Designing a minibinder for a ComEA family protein

The target is a ComEA family DNA-binding protein from Cellvibrionales, possibly a single domain of it.

Target sequence: MGLMVMCFGALPMTSFAETPVNINLATAESLAEALEGVGLAKATRIIEYREAYGPFEQIEELASVQGIGQATIDKNRDVIRLQ

Starting binder, 94 residues: SAEERFSPAERRIYRRAMEIIERIRELYRGRGGSFAEILEGWREVRRELEGLSLDELRRLVEALEAVAEESEGQDKAMILLLIKIAKRVIRAAA

Modelled complex:
């Protein structure tokens, strides 16, 4: 007795295990939750940056935020969105 | 190098921009990191840029974009922010 194996083409929808975040729109709380190595204090500085200088146009601008370095940017590159 | 492509006038403006960035870099390095002090430093940068003509500002942006392509890390980030501020000054004056 063979069981019929149903080949169902549903892929897991786990591609967002690390939730993407729009750094130009997100709240400080959302930034702190989504960005590894970014707590609420650093997230608040991100908000203050975009209020002072306008929206981020490139991810590399994040290194102008005090306490955010290249290592933090690199580990979060895949979840950071500008739009 | 990006500087070899500059006219004498562009080189003077580029050198002024690099002096500004070095002053800001010292704020990040030597102060224990008050965010308010860094913001004030960038406000002073904006005031200096507002003293330039539109032609000088546009040439400065072109020079800085070339330098940013050759830069990385925090140096690149500071150059990109300077470009953003310069472009906002251009838009405000146009």

The target's site runs from a helix bearing Arg45, Glu48, Tyr49 and Tyr53, past acidic Glu57, Glu60 and Glu61, to Ser64 and a loop holding Gln66. All structures and outcomes here are computed, not measured. Each design is made from, and compared with, the best so far, called the incumbent.

1. Problem: Characterise the predicted effect of G33S on binding. Solution: Favourable, by a wide margin. This binder loop position keeps its backbone hydrogen bond to the target's Gln66, while the binder's Phe35 gains packing on Val65 and Gln66. Serine, less flexible than glycine, may steady the loop. This design becomes the incumbent.

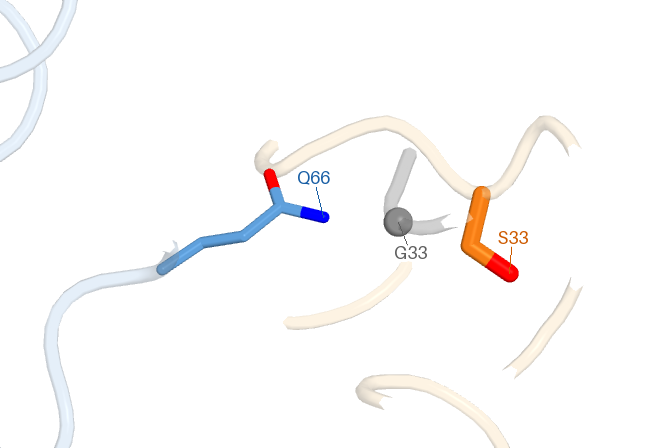
G33S beside Gln66, with the old side chain gray, the new one orange and target residues blue. Here and below, any dashes link polar atoms that lie close in one sampled model; the description keeps to bonds found in a majority of the models.

2. Problem: Is S34Y+F35N predicted to out-bind the incumbent? Solution: No, it falls far short. In the binder's loop, Tyr34 only grazes the target's Arg45 and Gln66. On helix 2, Asn35 hydrogen-bonds to Glu48 but loses phenylalanine's broad packing and backbone bond to Gln66. The binder's Ile38 and Ile85 also lose contact. Neither swap can be blamed alone.

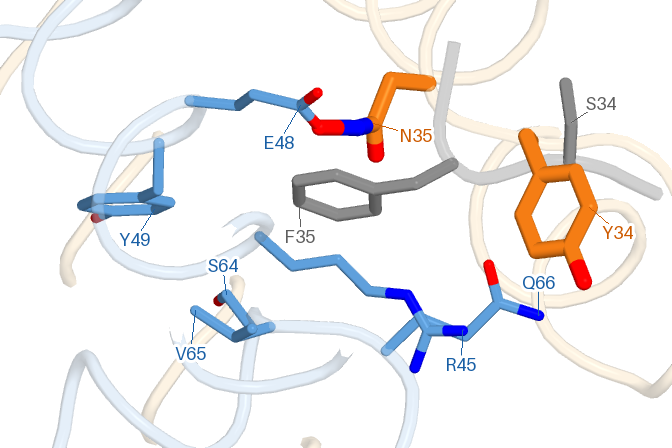
S34Y+F35N near the target's Arg45, Glu48 and Gln66.

3. Problem: How should Q74G rank in predicted binding? Solution: Far below the incumbent. Both old and new residues, on helix 4, merely brush the target's Ala63. Elsewhere the binder's Lys84 changes partners, and its Phe35 and Ala77 lose some packing. Local contacts do not explain the drop; glycine may loosen the helix.

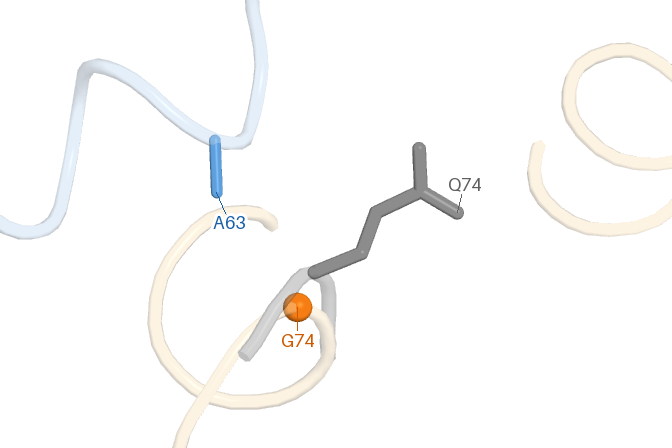
Q74G beside the target's Ala63.

4. Problem: Would L39Y+L81M be a stronger or weaker candidate? Solution: Much weaker, the prediction suggests. The binder's Leu39, on helix 2, rests against the target's Tyr53, and Leu81, on helix 4, against Tyr49 and Tyr53. The variant has no reliable pose, perhaps because the replacements fit these rings poorly.

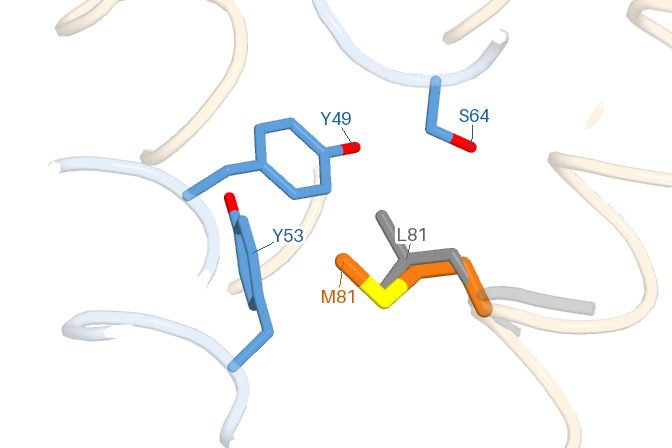
L81M near the target's Tyr49, Tyr53 and Ser64.

5. Problem: In what direction, if any, would Y28T+F35E move predicted binding? Solution: Sharply downward. The binder's Tyr28, on helix 1, hydrogen-bonds to the backbone of the target's Ser64 and packs against Ser64 and Gln66. Both swaps remove aromatic rings, and Glu35 might be repelled by the target's Glu48. No dependable complex emerges to check this.

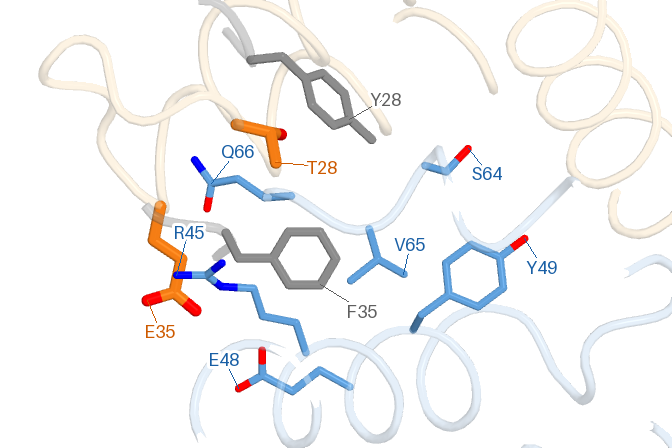
Y28T+F35E laid onto the earlier design's pose, near the target's Glu48, Ser64 and Gln66.

6. Problem: Characterise the predicted effect of A77Q+K84I. Solution: Strongly unfavourable. On helix 4, little Ala77 nestles against the target's Glu61, Ala63 and Ser64, while Lys84 forms a salt bridge with Glu61 and hydrogen bonds to the Gly54 and Pro55 backbone. Glutamine may crowd the first spot, and isoleucine cannot make those polar links. The pose becomes uncertain.

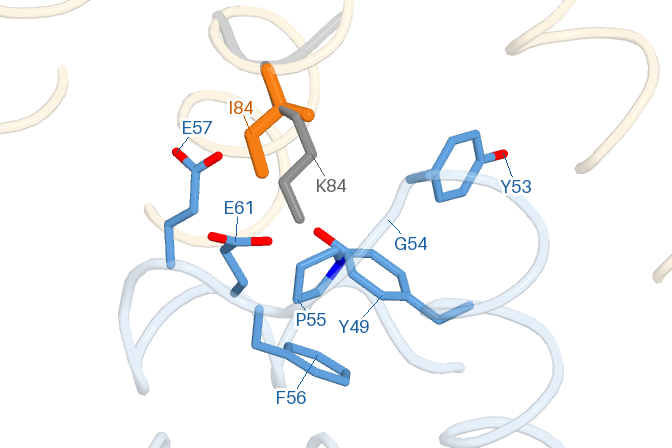
K84I laid onto the earlier design's pose, near the target's Tyr53, Glu57 and Glu61.

7. Problem: Can L81H out-bind the incumbent in the model? Solution: No, it falls far short. This swap alone leaves the binder without a credible pose. Leucine offers the target's Tyr49 and Tyr53 a nonpolar surface, which a flat, polar histidine probably cannot match.

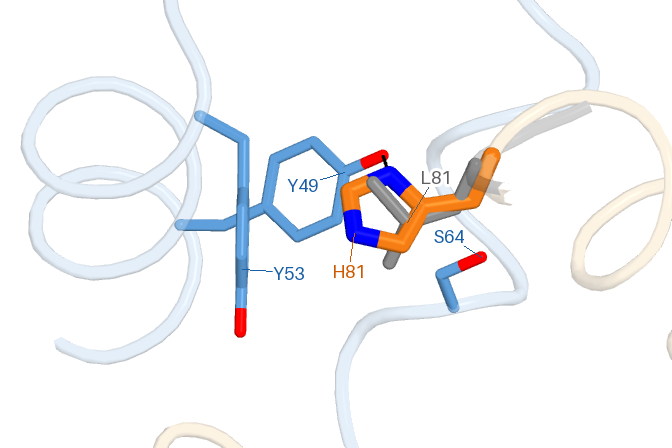
L81H near the target's Tyr49 and Tyr53.

8. Problem: How should L80W+L81F rank in predicted binding? Solution: Far below the incumbent. Helix 4's Leu80 lies against the target's Gln58 and Glu61, next to Leu81 on the tyrosines. Two bulky rings may overfill this space, though the variant cannot be placed with confidence.

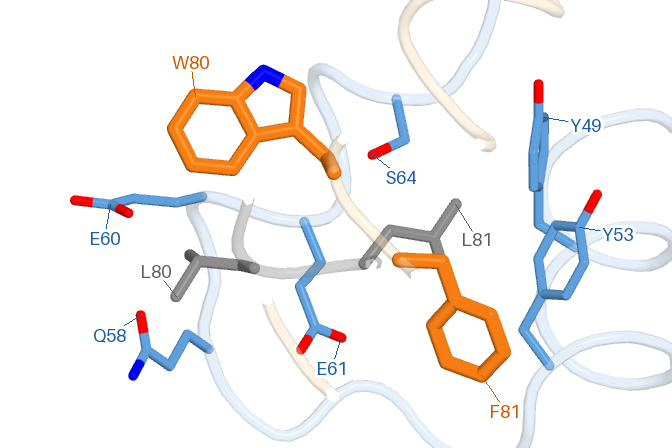
L80W+L81F near the target's Tyr49, Tyr53, Gln58 and Glu61.

9. Problem: Would Q74M+R88F be a stronger or weaker candidate? Solution: Much weaker, by prediction, with no settled pose. On helix 4, Gln74 hardly reaches the target's Ala63, while Arg88 leans on Tyr53. Losing a positive charge near an acidic surface might matter, but the swaps are not separated.

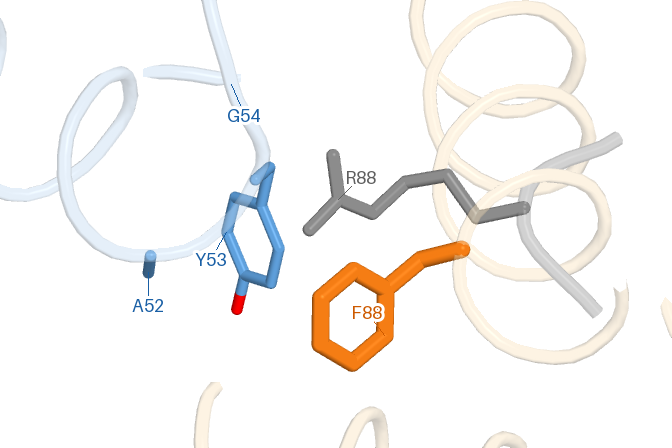
R88F near the target's Ala52, Tyr53 and Gly54.

10. Problem: Which way would Y28H+I38T move predicted binding? Solution: Downward. The binder's His28 only skims the target's Ser64 and Gln66, without tyrosine's hydrogen bond. On helix 2, Thr38 gives up isoleucine's packing on Gln66, and the binder's Ser33 and Phe35 also shed contacts. The smaller side chains seem to hold the target's loop less well.

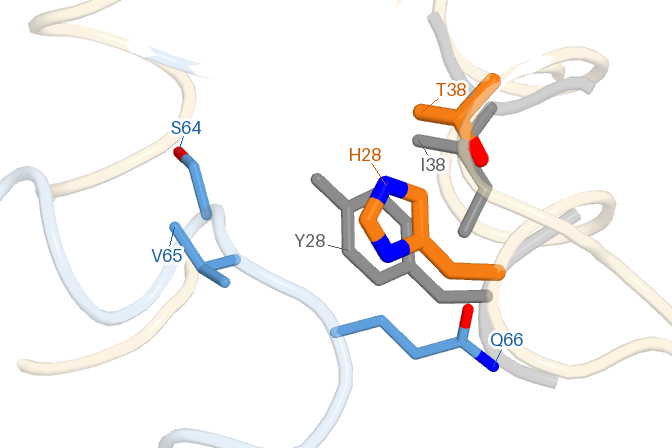
Y28H+I38T near the target's Ser64, Val65 and Gln66.

11. Problem: Characterise the predicted effect of L80F+L81M. Solution: Strongly unfavourable. The binder's leucines against the target's Gln58, Glu61 and tyrosines are replaced again, and no trustworthy pose results. Both newcomers are hydrophobic, so shape probably matters too.

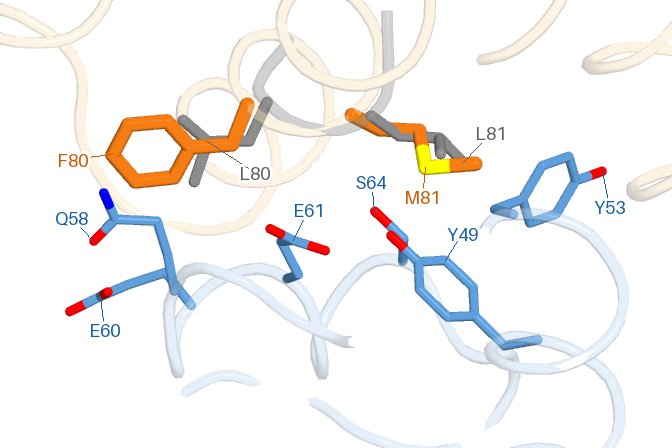
L80F+L81M near the target's Tyr49, Tyr53, Gln58 and Glu61.

12. Problem: Is Y28V+L39R expected to out-bind the incumbent? Solution: No, it falls short. The binder's Val28 still meets the target's Gln66 but loses Ser64, and Arg39 scarcely reaches Ala52 and Tyr53. The binder's Gly30 gains a backbone bond to Gln66, while Phe35 loses its own, along with some packing. The lost contacts apparently outweigh the gain.

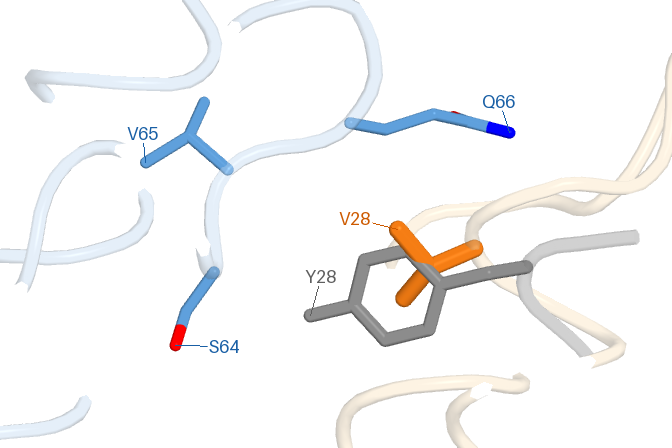
Y28V near the target's Ser64, Val65 and Gln66.

13. Problem: How should F35N+L39M rank in predicted binding? Solution: Above the incumbent, which it replaces. The binder's Asn35 gives up some packing but hydrogen-bonds to the target's Glu48, retaining Arg45 contact and the backbone bond to Gln66. Met39 packs against Glu48 instead of Tyr53, and the binder's Lys84 loses its bond to Gly54. A neutral amide plausibly suits this charged patch, but F35N also appears in design 2, so its partner swap evidently matters.

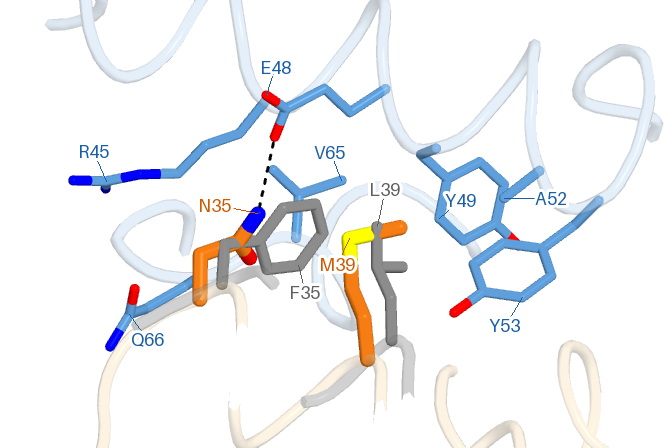
F35N+L39M near the target's Arg45, Glu48, Tyr53 and Gln66.

14. Problem: Would L81G be a stronger or weaker candidate? Solution: Much weaker, according to the model, which finds no convincing pose. Glycine removes the side chain that meets the target's Tyr49 and Tyr53, probably leaving a cavity and weakening helix 4.

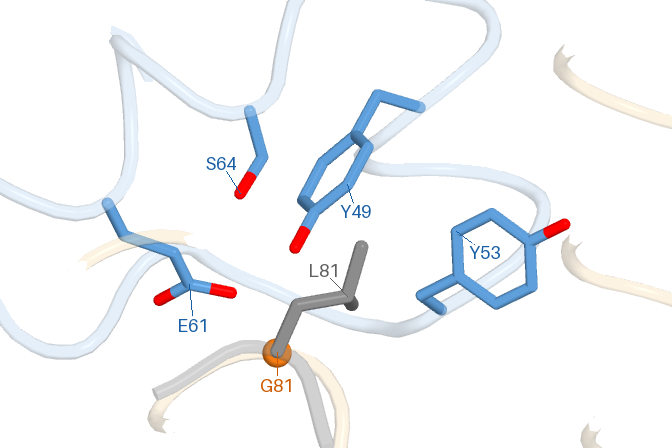
L81G near the target's Tyr49 and Tyr53.

15. Problem: Which way would K76L+L81V move predicted binding? Solution: Downward. On helix 4, Leu76 still touches the target's Glu60, though without lysine's complementary charge. Val81 still meets both tyrosines, but the binder's Ala77 loses its backbone bond to Ser64. Either the lost charge or valine's shorter reach could be responsible.

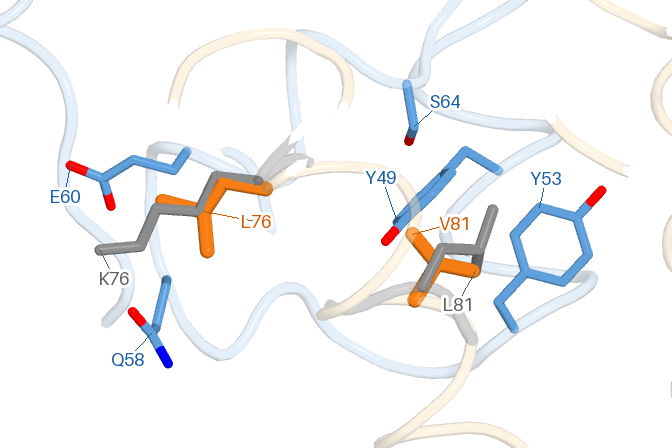
K76L+L81V near the target's Tyr49, Tyr53 and Glu60.

16. Problem: Characterise the predicted effect of E26P+S33Q. Solution: Favourable; this becomes the incumbent. Neither Pro26, on helix 1, nor Gln33, in the loop, touches the target steadily. Instead, the binder's Leu27 gains a backbone hydrogen bond to the target's Gln66. Its Tyr28 trades the Ser64 bond for packing on Val65 and a backbone-to-backbone bond with Gly67. Proline may reshape the helix end, though neither swap is tested alone.

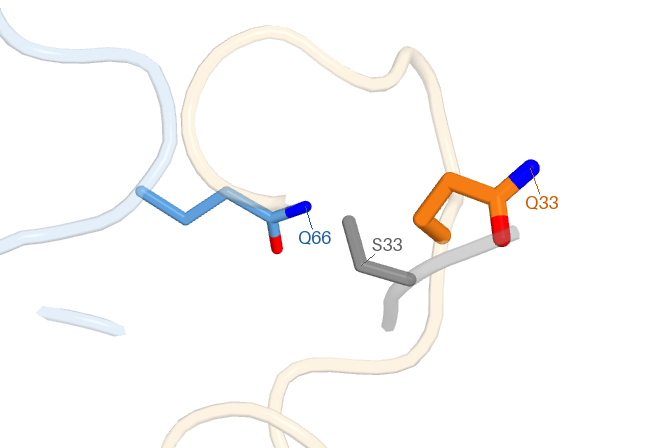
S33Q near the target's Gln66, with the old binder laid onto the new pose.

17. Problem: Can Y28F+Q33L out-bind the incumbent in the model? Solution: No, it falls far short. The binder's Phe28 packs against the target's Ala63 and Ser64, losing Val65, Gln66 and Gly67, while Leu33 makes no steady contact. Backbone bonds from the binder's Leu27, Gly30 and Met78 also vanish. The pair may shift how the loop meets the target.

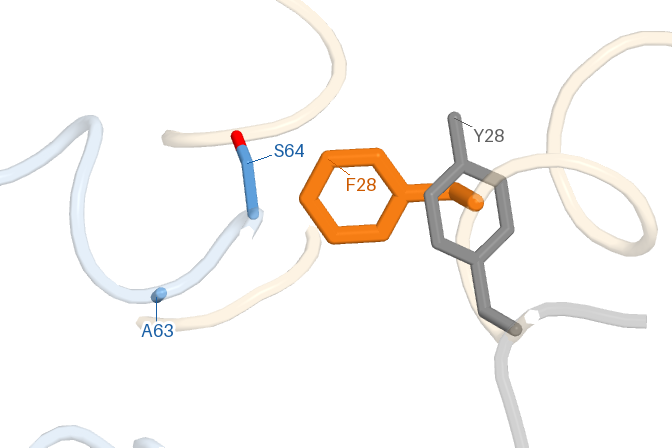
Y28F near the target's Ala63 and Ser64, with the old binder laid onto the new pose.

The best overall is design 16, carrying E26P+G33Q+F35N+L39M relative to the start. It is predicted to bind far better than the starting binder, with a confidently modelled interface.

Final sequence: SAEERFSPAERRIYRRAMEIIERIRPLYRGRGQSNAEIMEGWREVRRELEGLSLDELRRLVEALEAVAEESEGQDKAMILLLIKIAKRVIRAAA

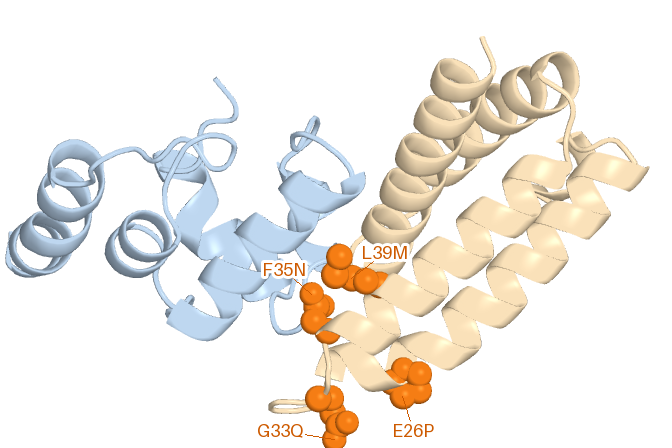
The final complex, with the target pale blue, the binder pale orange and side chains that differ from the start as orange spheres.

The predictions favor a binder whose helix 4 carries much of the interface. Leu81 fits the target's Tyr49 and Tyr53, with the binder's Trp42, Ile85 and Arg88 also surrounding Tyr53. Small Ala77 sits close to Ser64, and Leu80 lies along Gln58, Glu60 and Glu61. Positive side chains suit the acidic stretch: Lys84 bridges to the target's Glu57 and Glu61, and Lys76 meets Glu60.

At the target's Gln66 loop, the predictions favor keeping the binder's Tyr28 and Ile38, with backbone hydrogen bonds from Leu27 and Gly30. Facing the target's Arg45 and Glu48, neutral, polar Asn35 does well when introduced with Met39.

They disfavor glycine at binder positions 74 and 81, and histidine at 81. Every other design that replaces Leu81, replaces Tyr28, enlarges Leu80 or removes a positive charge from helix 4 also fares worse, though those swaps come in pairs and their individual costs remain uncertain.